The target is an Smr domain-containing protein from unclassified Nitrospirota, possibly a single domain of it.

Target sequence: MPEALEEVERFLDRATLSGFSSAMIIHGIGTGALKMAVTELLKDHPLVSALRPGKPEEGGPGVTVAELKT

Starting nanobody, numbered sequentially along the chain: QVQLQESGGGLVMTGGSLRLSCAVSGRTISTLVMAWFRQAPGKEREFVSGMIVIIDKTYSADSVKDRFTISRDKTKNTVYLQMNSLKPEDTAVYYCAADGFAVDGPNTEEGLYDYWGQGTQVTVSS

Modelled complex:
């Protein structure tokens, strides 16, 4: 679990530096534990302005979308 | 630990076809963004084709979109690159890359990918 959260942190830094406005975190449906850990990390994250589940065309409940602060 | 192993490279004539494979271990490809990059001698590594596996959405560089097709086989946990109508300028080391995140555009920058294979050589002769 700590390795997965470190990956999320590194990805957010890369995405922000590259100028993207959102990131899709693909965690799958199966365990729920990864989704919960990702959600807890991101809900108060300084680079994240909003969280939402993925739209159906984005992967639905297997995906969390983080809107990035610009 | 996610590991990627490419195979299927080799020597092929201009106009020929080749299929590359990328076997993934340590994580199901259904939770990954998969991509192929290539690097010709003396050039920077460049994006070739990619897939957001969970939704089967694919994207390819303009230079190859009519000739190369990315696909996957979930039962083998493997991603493929079908390369048709090969040209000498397609000669390169081809790399498989993966990441668990996508951005609001194609994941075409190599810096967005954490996991990499060791590469497989493709040589297209006249």
């Amino acid at each position: 679990m700590p390795e997965a959260l470190e990956e999320v942190e590194r990805f957010l830094d890369r995405a922000t530096l590259s100028g993207f406005s959102s990131a899709m975190i693909i965690h799958g449906i199966g365990t729920g534990a990864l989704k919960m850990a990702v959600t807890e990390l991101l809900k108060d994250h300084p680079l994240v302005s909003a969280l939402r589940p993925g739209k159906p065309e984005e992967g639905g409940p297997g995906v969390t979308v983080a809107e990035l602060k610009t | 630990q996610v590991q990627l192993q490419e195979s299927g490279g080799g020597l092929v004539m201009t106009g020929g076809s080749l299929r590359l494979s990328c076997a993934v271990s340590g994580r199901t490809i259904s939770t990954l963004v998969m991509a192929w990059f290539r690097q010709a001698p003396g050039k920077e590594r460049e994006f070739v084709s990619g897939m957001i596996v969970i939704i089967d959405k694919t994207y390819s560089a303009d230079s190859v979109k009519d000739r190369f097709t990315i696909s996957r086989d979930k039962t083998k946990n493997t991603v493929y690159l079908q390369m048709n109508s090969l040209k000498p300028e397609d000669t390169a080391v081809y790399y498989c890359a993966a990441d668990g995140f996508a951005v609001d555009g194609p994941n075409t920058e190599e810096g967005l990918y954490d996991y990499w294979g060791q590469g497989t050589q493709v040589t297209v002769s006249s």

All structures and effects on binding described here are computed, not measured.

The first candidate is E109S+G111D, in the binder's CDR3. E109 hydrogen-bonds to target S18, and the G111 backbone to target R14. Predicted binding is essentially unchanged, so the starting design remains the reference. S109 finds no steady partner, D111 keeps the backbone bond, and binder L112 loses its own to R14. The S18 bond appears dispensable.

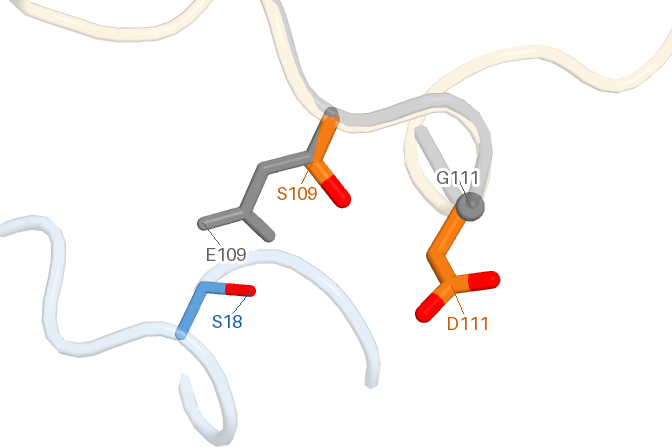
E109S+G111D near target S18, with old side chains gray, new ones orange and target residues blue. Here and below, any dashes link polar atoms that lie close in one sampled model; the text follows the consensus of the predictions, so the two can differ.

G111W+D114S changes the same glycine along with D114, which forms salt bridges with target R10 and R14. This variant shows improved binding in the model and becomes the reference. W111 lies against target F11, R14, A15 and F20, binder L112 now reaches F11, and S114 only grazes E7 and R10. Covering that largely nonpolar patch probably outweighs the lost salt bridges, including binder D99's to R14, though the two mutations are not separated.

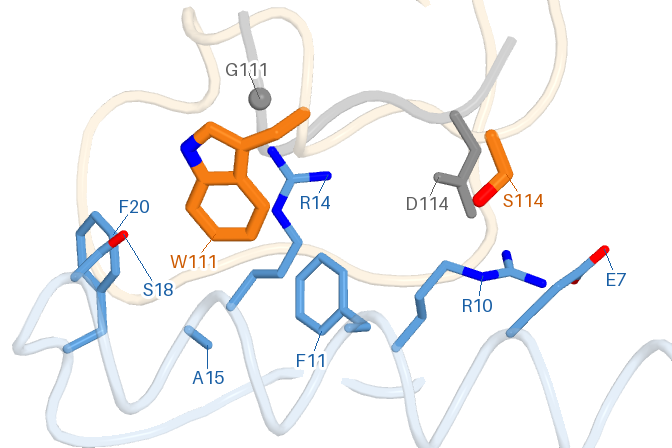
G111W+D114S with target E7, R10, F11, R14, A15, S18 and F20.

Y115W replaces a CDR3 tyrosine that now just brushes target E7. Carrying it, the binder is predicted to bind like the reference, which stays. The tryptophan makes equally little contact, suggesting a peripheral position.

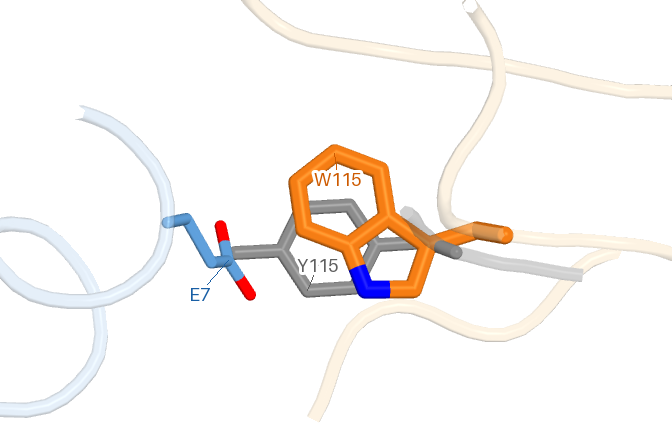
Y115W beside target E7.

G100N+V103R alters two CDR3 residues: G100 pairs backbone to backbone with target I26, and V103 rests on target F11 and F20. The modelled hold loosens, and the pair is dropped. N100 adds a hydrogen bond to the I26 backbone, while binder R27 loses one. R103 keeps F20 but gives up F11, and a long, charged side chain may suit this aromatic surface poorly.

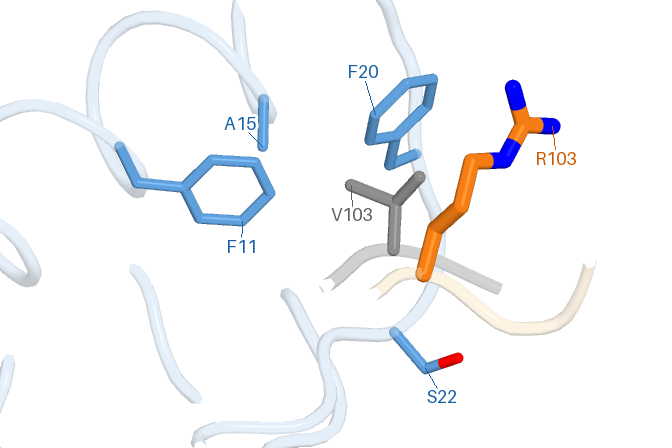
V103R with target F11, A15, F20 and S22.

In I54T+D104W, the CDR2 isoleucine sits against target I26, G59, G62 and V63, while D104 in CDR3 skims target F20 and S22. Predicted binding falls sharply, and the candidate is set aside. The model finds no reliable pose, so whether the cost lies in lost nonpolar contact at 54 or added bulk at 104 is unclear.

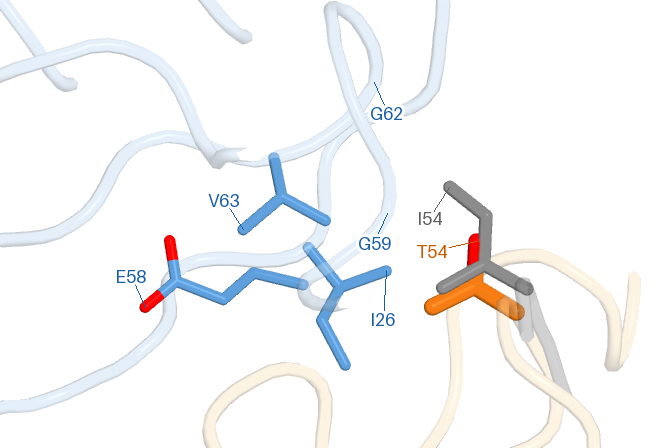
I54T with target I26, E58, G59, G62 and V63.

G100K puts a lysine on the backbone that pairs with target I26. The variant shows about the same computed binding and is not kept. The pairing survives, and K100 gains a salt bridge to target E7, perhaps too solvent-exposed to be worth much.

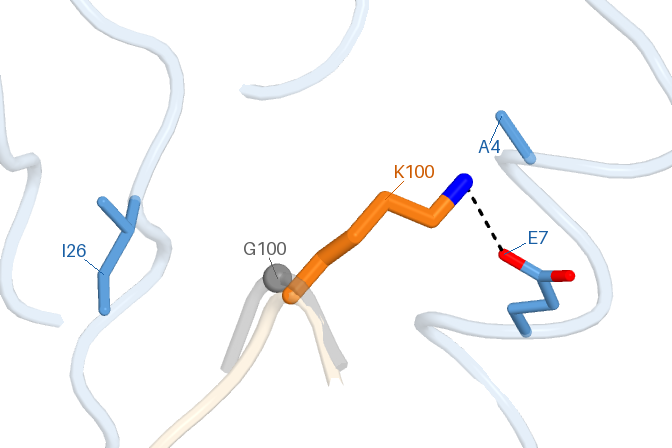
G100K with target A4, E7 and I26.

I55H replaces the CDR2 residue lying against target E57 and E58. The binder is expected to bind far worse than the reference, which stands. No convincing pose emerges. Despite its acidic neighbours, this position may need aliphatic contact with their carbon atoms, which a polar ring supplies poorly.

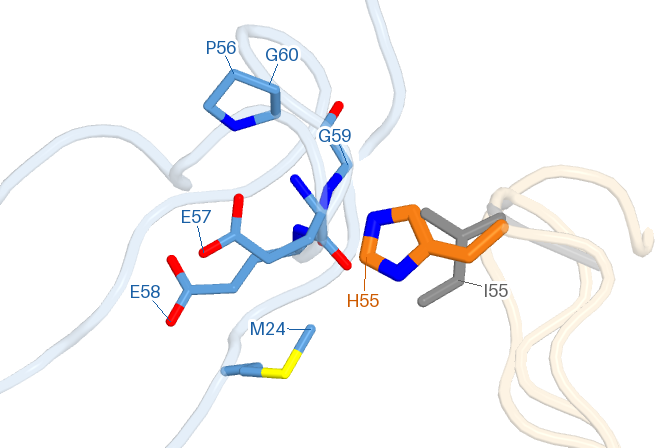
I55H, laid onto the earlier design's pose, with target M24 and P56 through G60.

D104W+L112Y changes the aspartate at the edge of target F20 and S22 and the CDR3 leucine on target F11. The predicted grip loosens, and neither mutation is retained. W104 reaches target M24 and E58, and Y112 touches both F11 and F20, so the contacts do not explain the decline. Since W104 can be posed here, I54T becomes the likelier cause of the earlier lost pose.

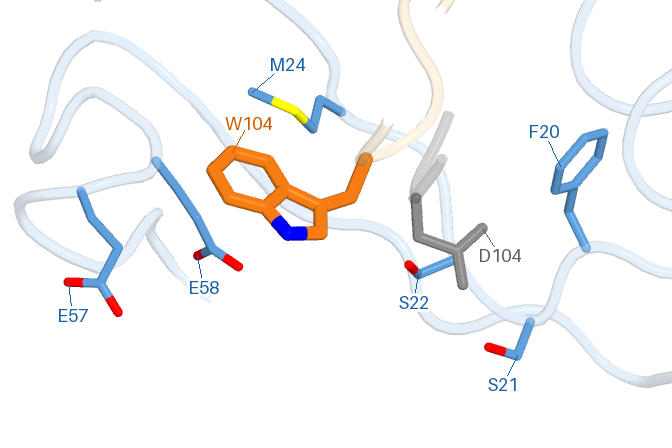
D104W with target F20, S21, S22, M24, E57 and E58.

T31F+V103T changes T31 in CDR1, which leans on target H27, and the valine on target F11 and F20. Predicted binding is reduced, leaving the reference in place. F31 settles on target I26 and G28, and T103 keeps both aromatic partners, but binder W111 loses F11 and binder R27 loses its bond to I26. As with arginine, polarity at 103 may be the problem, although neither was tested alone.

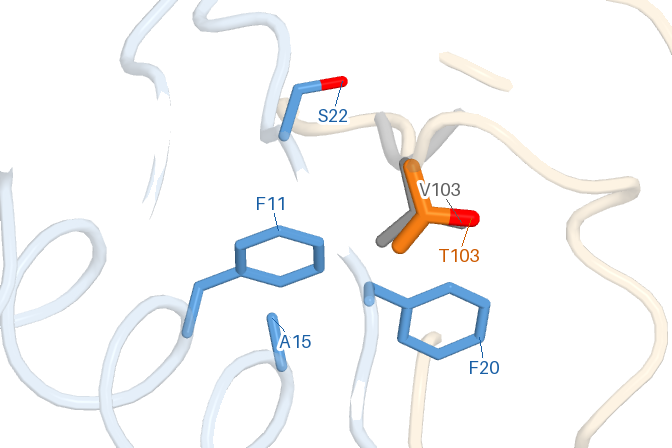
V103T with target F11, A15, F20 and S22.

T31V+W111F replaces the threonine on target H27 and the tryptophan spanning target F11, R14, A15 and F20. This variant shows greatly reduced binding in the model and is discarded. With no dependable pose there are no contacts to read. A smaller ring may cover the patch inadequately, but T31V could also contribute.

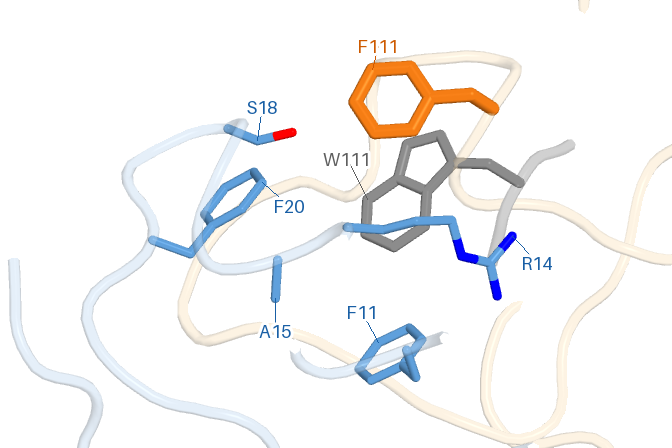
W111F with target F11, R14, A15, S18 and F20.

D99Y+W111Y changes that tryptophan together with D99, a CDR3 residue in marginal contact with target F11. The binder is predicted to bind worse than the reference, so both are left behind. Y99 meets F11 and hydrogen-bonds to the target E7 backbone. Y111 trades nonpolar packing for hydrogen bonds to target R14 and S18, probably a poor exchange.

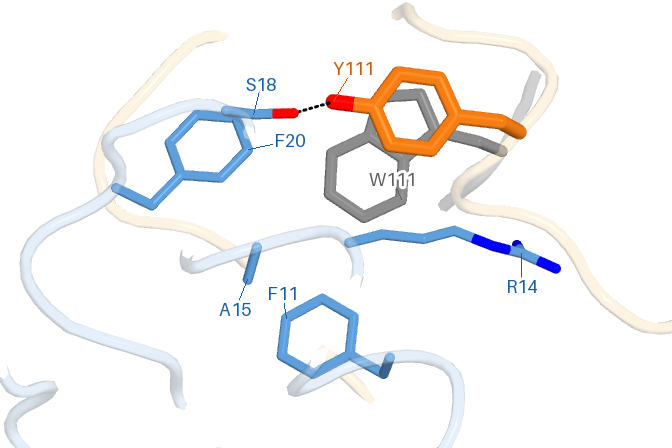
W111Y with target F11, R14, A15, S18 and F20.

D99T changes only the aspartate skirting target F11. The computed hold tightens greatly, and this becomes the reference. T99 makes no steady target contact, so direct interactions cannot explain the gain. Removing a charge that had lost its salt bridge may help, or threonine may better support the loop.

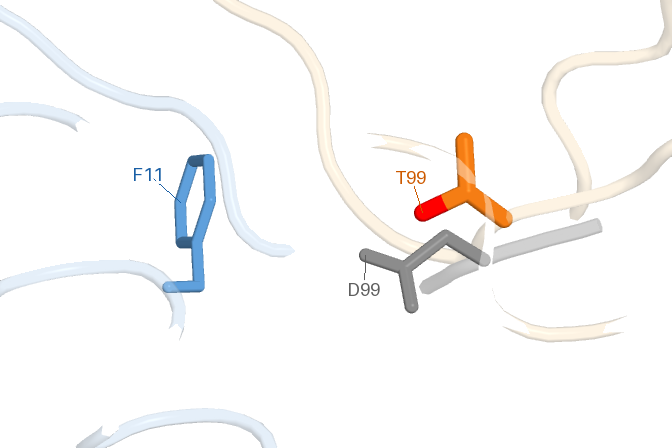
D99T near target F11.

T31D+W111G alters T31, now lightly touching target I26 and G28, and removes the indole from target F11, R14, A15 and F20. Predicted binding drops steeply, and the reference is unchanged. D31 makes only glancing contacts, and G111 offers just a backbone bond to R14. Every replacement of W111 has fared worse, which points to its importance, though each came with a second mutation.

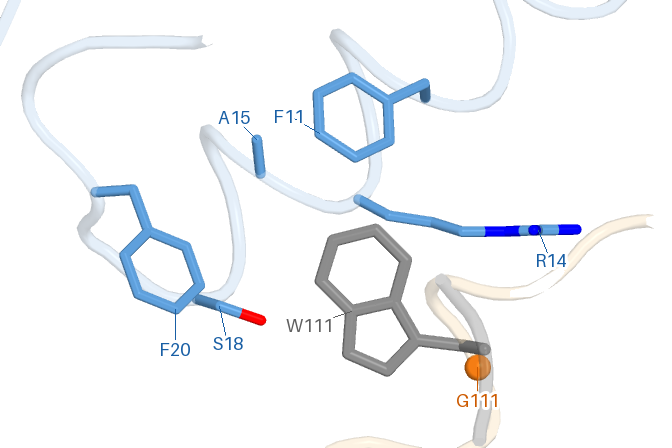
W111G with target F11, R14, A15, S18 and F20.

A102W enlarges a CDR3 alanine that both touches target M24 and pairs with its backbone. The variant shows reduced predicted binding and is not adopted. W102 keeps those interactions and adds target I26, E58 and V63, but binder I55 loses target E57. The indole probably crowds the space CDR2 uses.

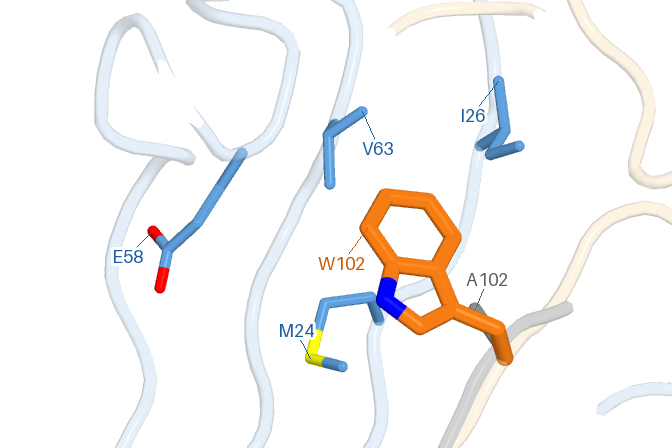
A102W with target M24, I26, E58 and V63.

T31L+G100T changes the threonine grazing target I26 and G28 and the glycine paired with I26. The binder is predicted to bind better than the reference and replaces it. L31 makes fuller contact with I26 and G28, while T100 preserves the backbone pairing. Leucine may fit this edge well, and threonine favors an extended backbone, but either could account for the gain.

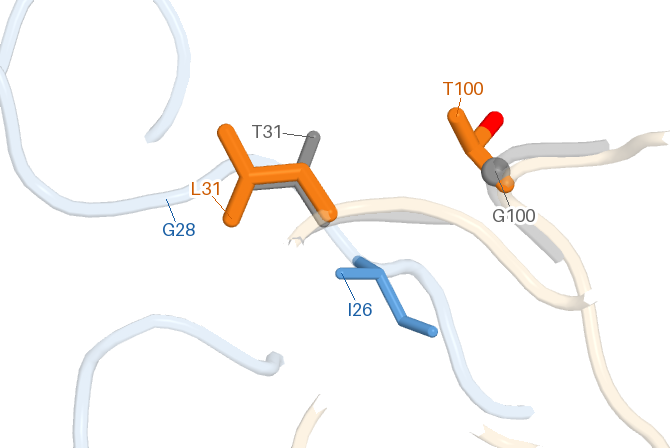
T31L+G100T with target I26 and G28.

A102W+S114D changes the alanine on target M24 and the serine just reaching target E7. The modelled hold loosens, and the pair is not carried forward. W102 again spreads over target I26, E58 and V63 as binder I55 loses E57. D114 regains its salt bridge to target R10 but sits near the like charge of E7, and evidently does not offset the tryptophan.

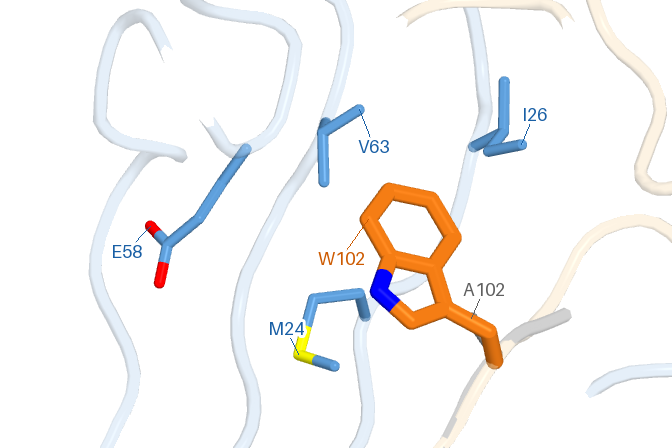
A102W with target M24, I26, E58 and V63.

F101K replaces the CDR3 phenylalanine nestled among target E7, V8, F11 and I25. Predicted binding is much reduced, and the reference stays. K101 touches the same residues and adds a salt bridge to E7, but a flexible, charged chain probably cannot replace an aromatic ring in this mostly hydrophobic pocket.

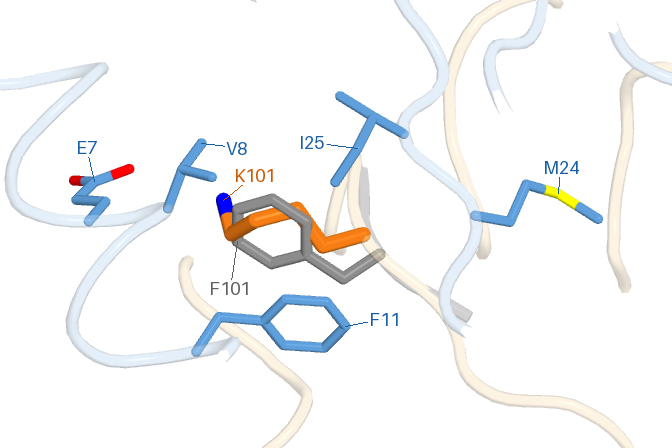
F101K with target E7, V8, F11, M24 and I25.

The best design overall is T31L+D99T+G100T+G111W+D114S, with a confidently modelled interface and far better predicted binding than the start.

Final sequence: QVQLQESGGGLVMTGGSLRLSCAVSGRTISLLVMAWFRQAPGKEREFVSGMIVIIDKTYSADSVKDRFTISRDKTKNTVYLQMNSLKPEDTAVYYCAATTFAVDGPNTEEWLYSYWGQGTQVTVSS

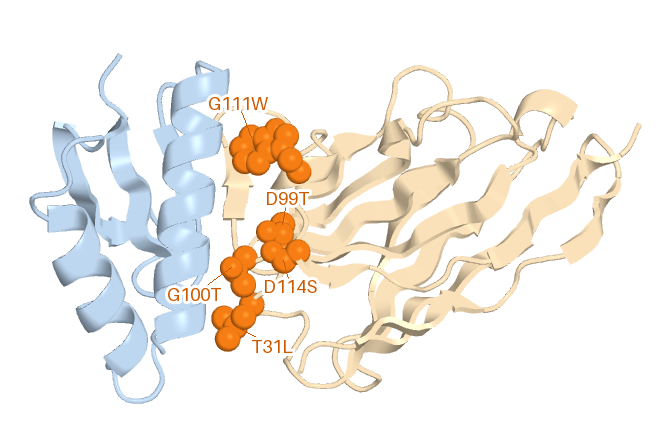
The final complex, with the target pale blue, the binder pale orange and side chains that differ from the start as orange spheres.

The predictions favor a binder whose CDR3 pairs with the target's M24–I26 strand through the backbone at 100 and 102, while covering the nearby nonpolar surface. That means phenylalanine at 101 against target V8, F11 and I25, tryptophan at 111 across F11, R14, A15 and F20, and aliphatic residues at 103 and 112. Position 102 does best small, 100 tolerates larger side chains, and 99 prefers threonine to aspartate. Outside CDR3, the model favors keeping isoleucines at 54 and 55 against target E57–G59, with leucine at 31 on I26 and G28. It argues against bulk at 102, polar replacements at the hydrophobic contacts, and giving up packing for salt bridges or hydrogen bonds.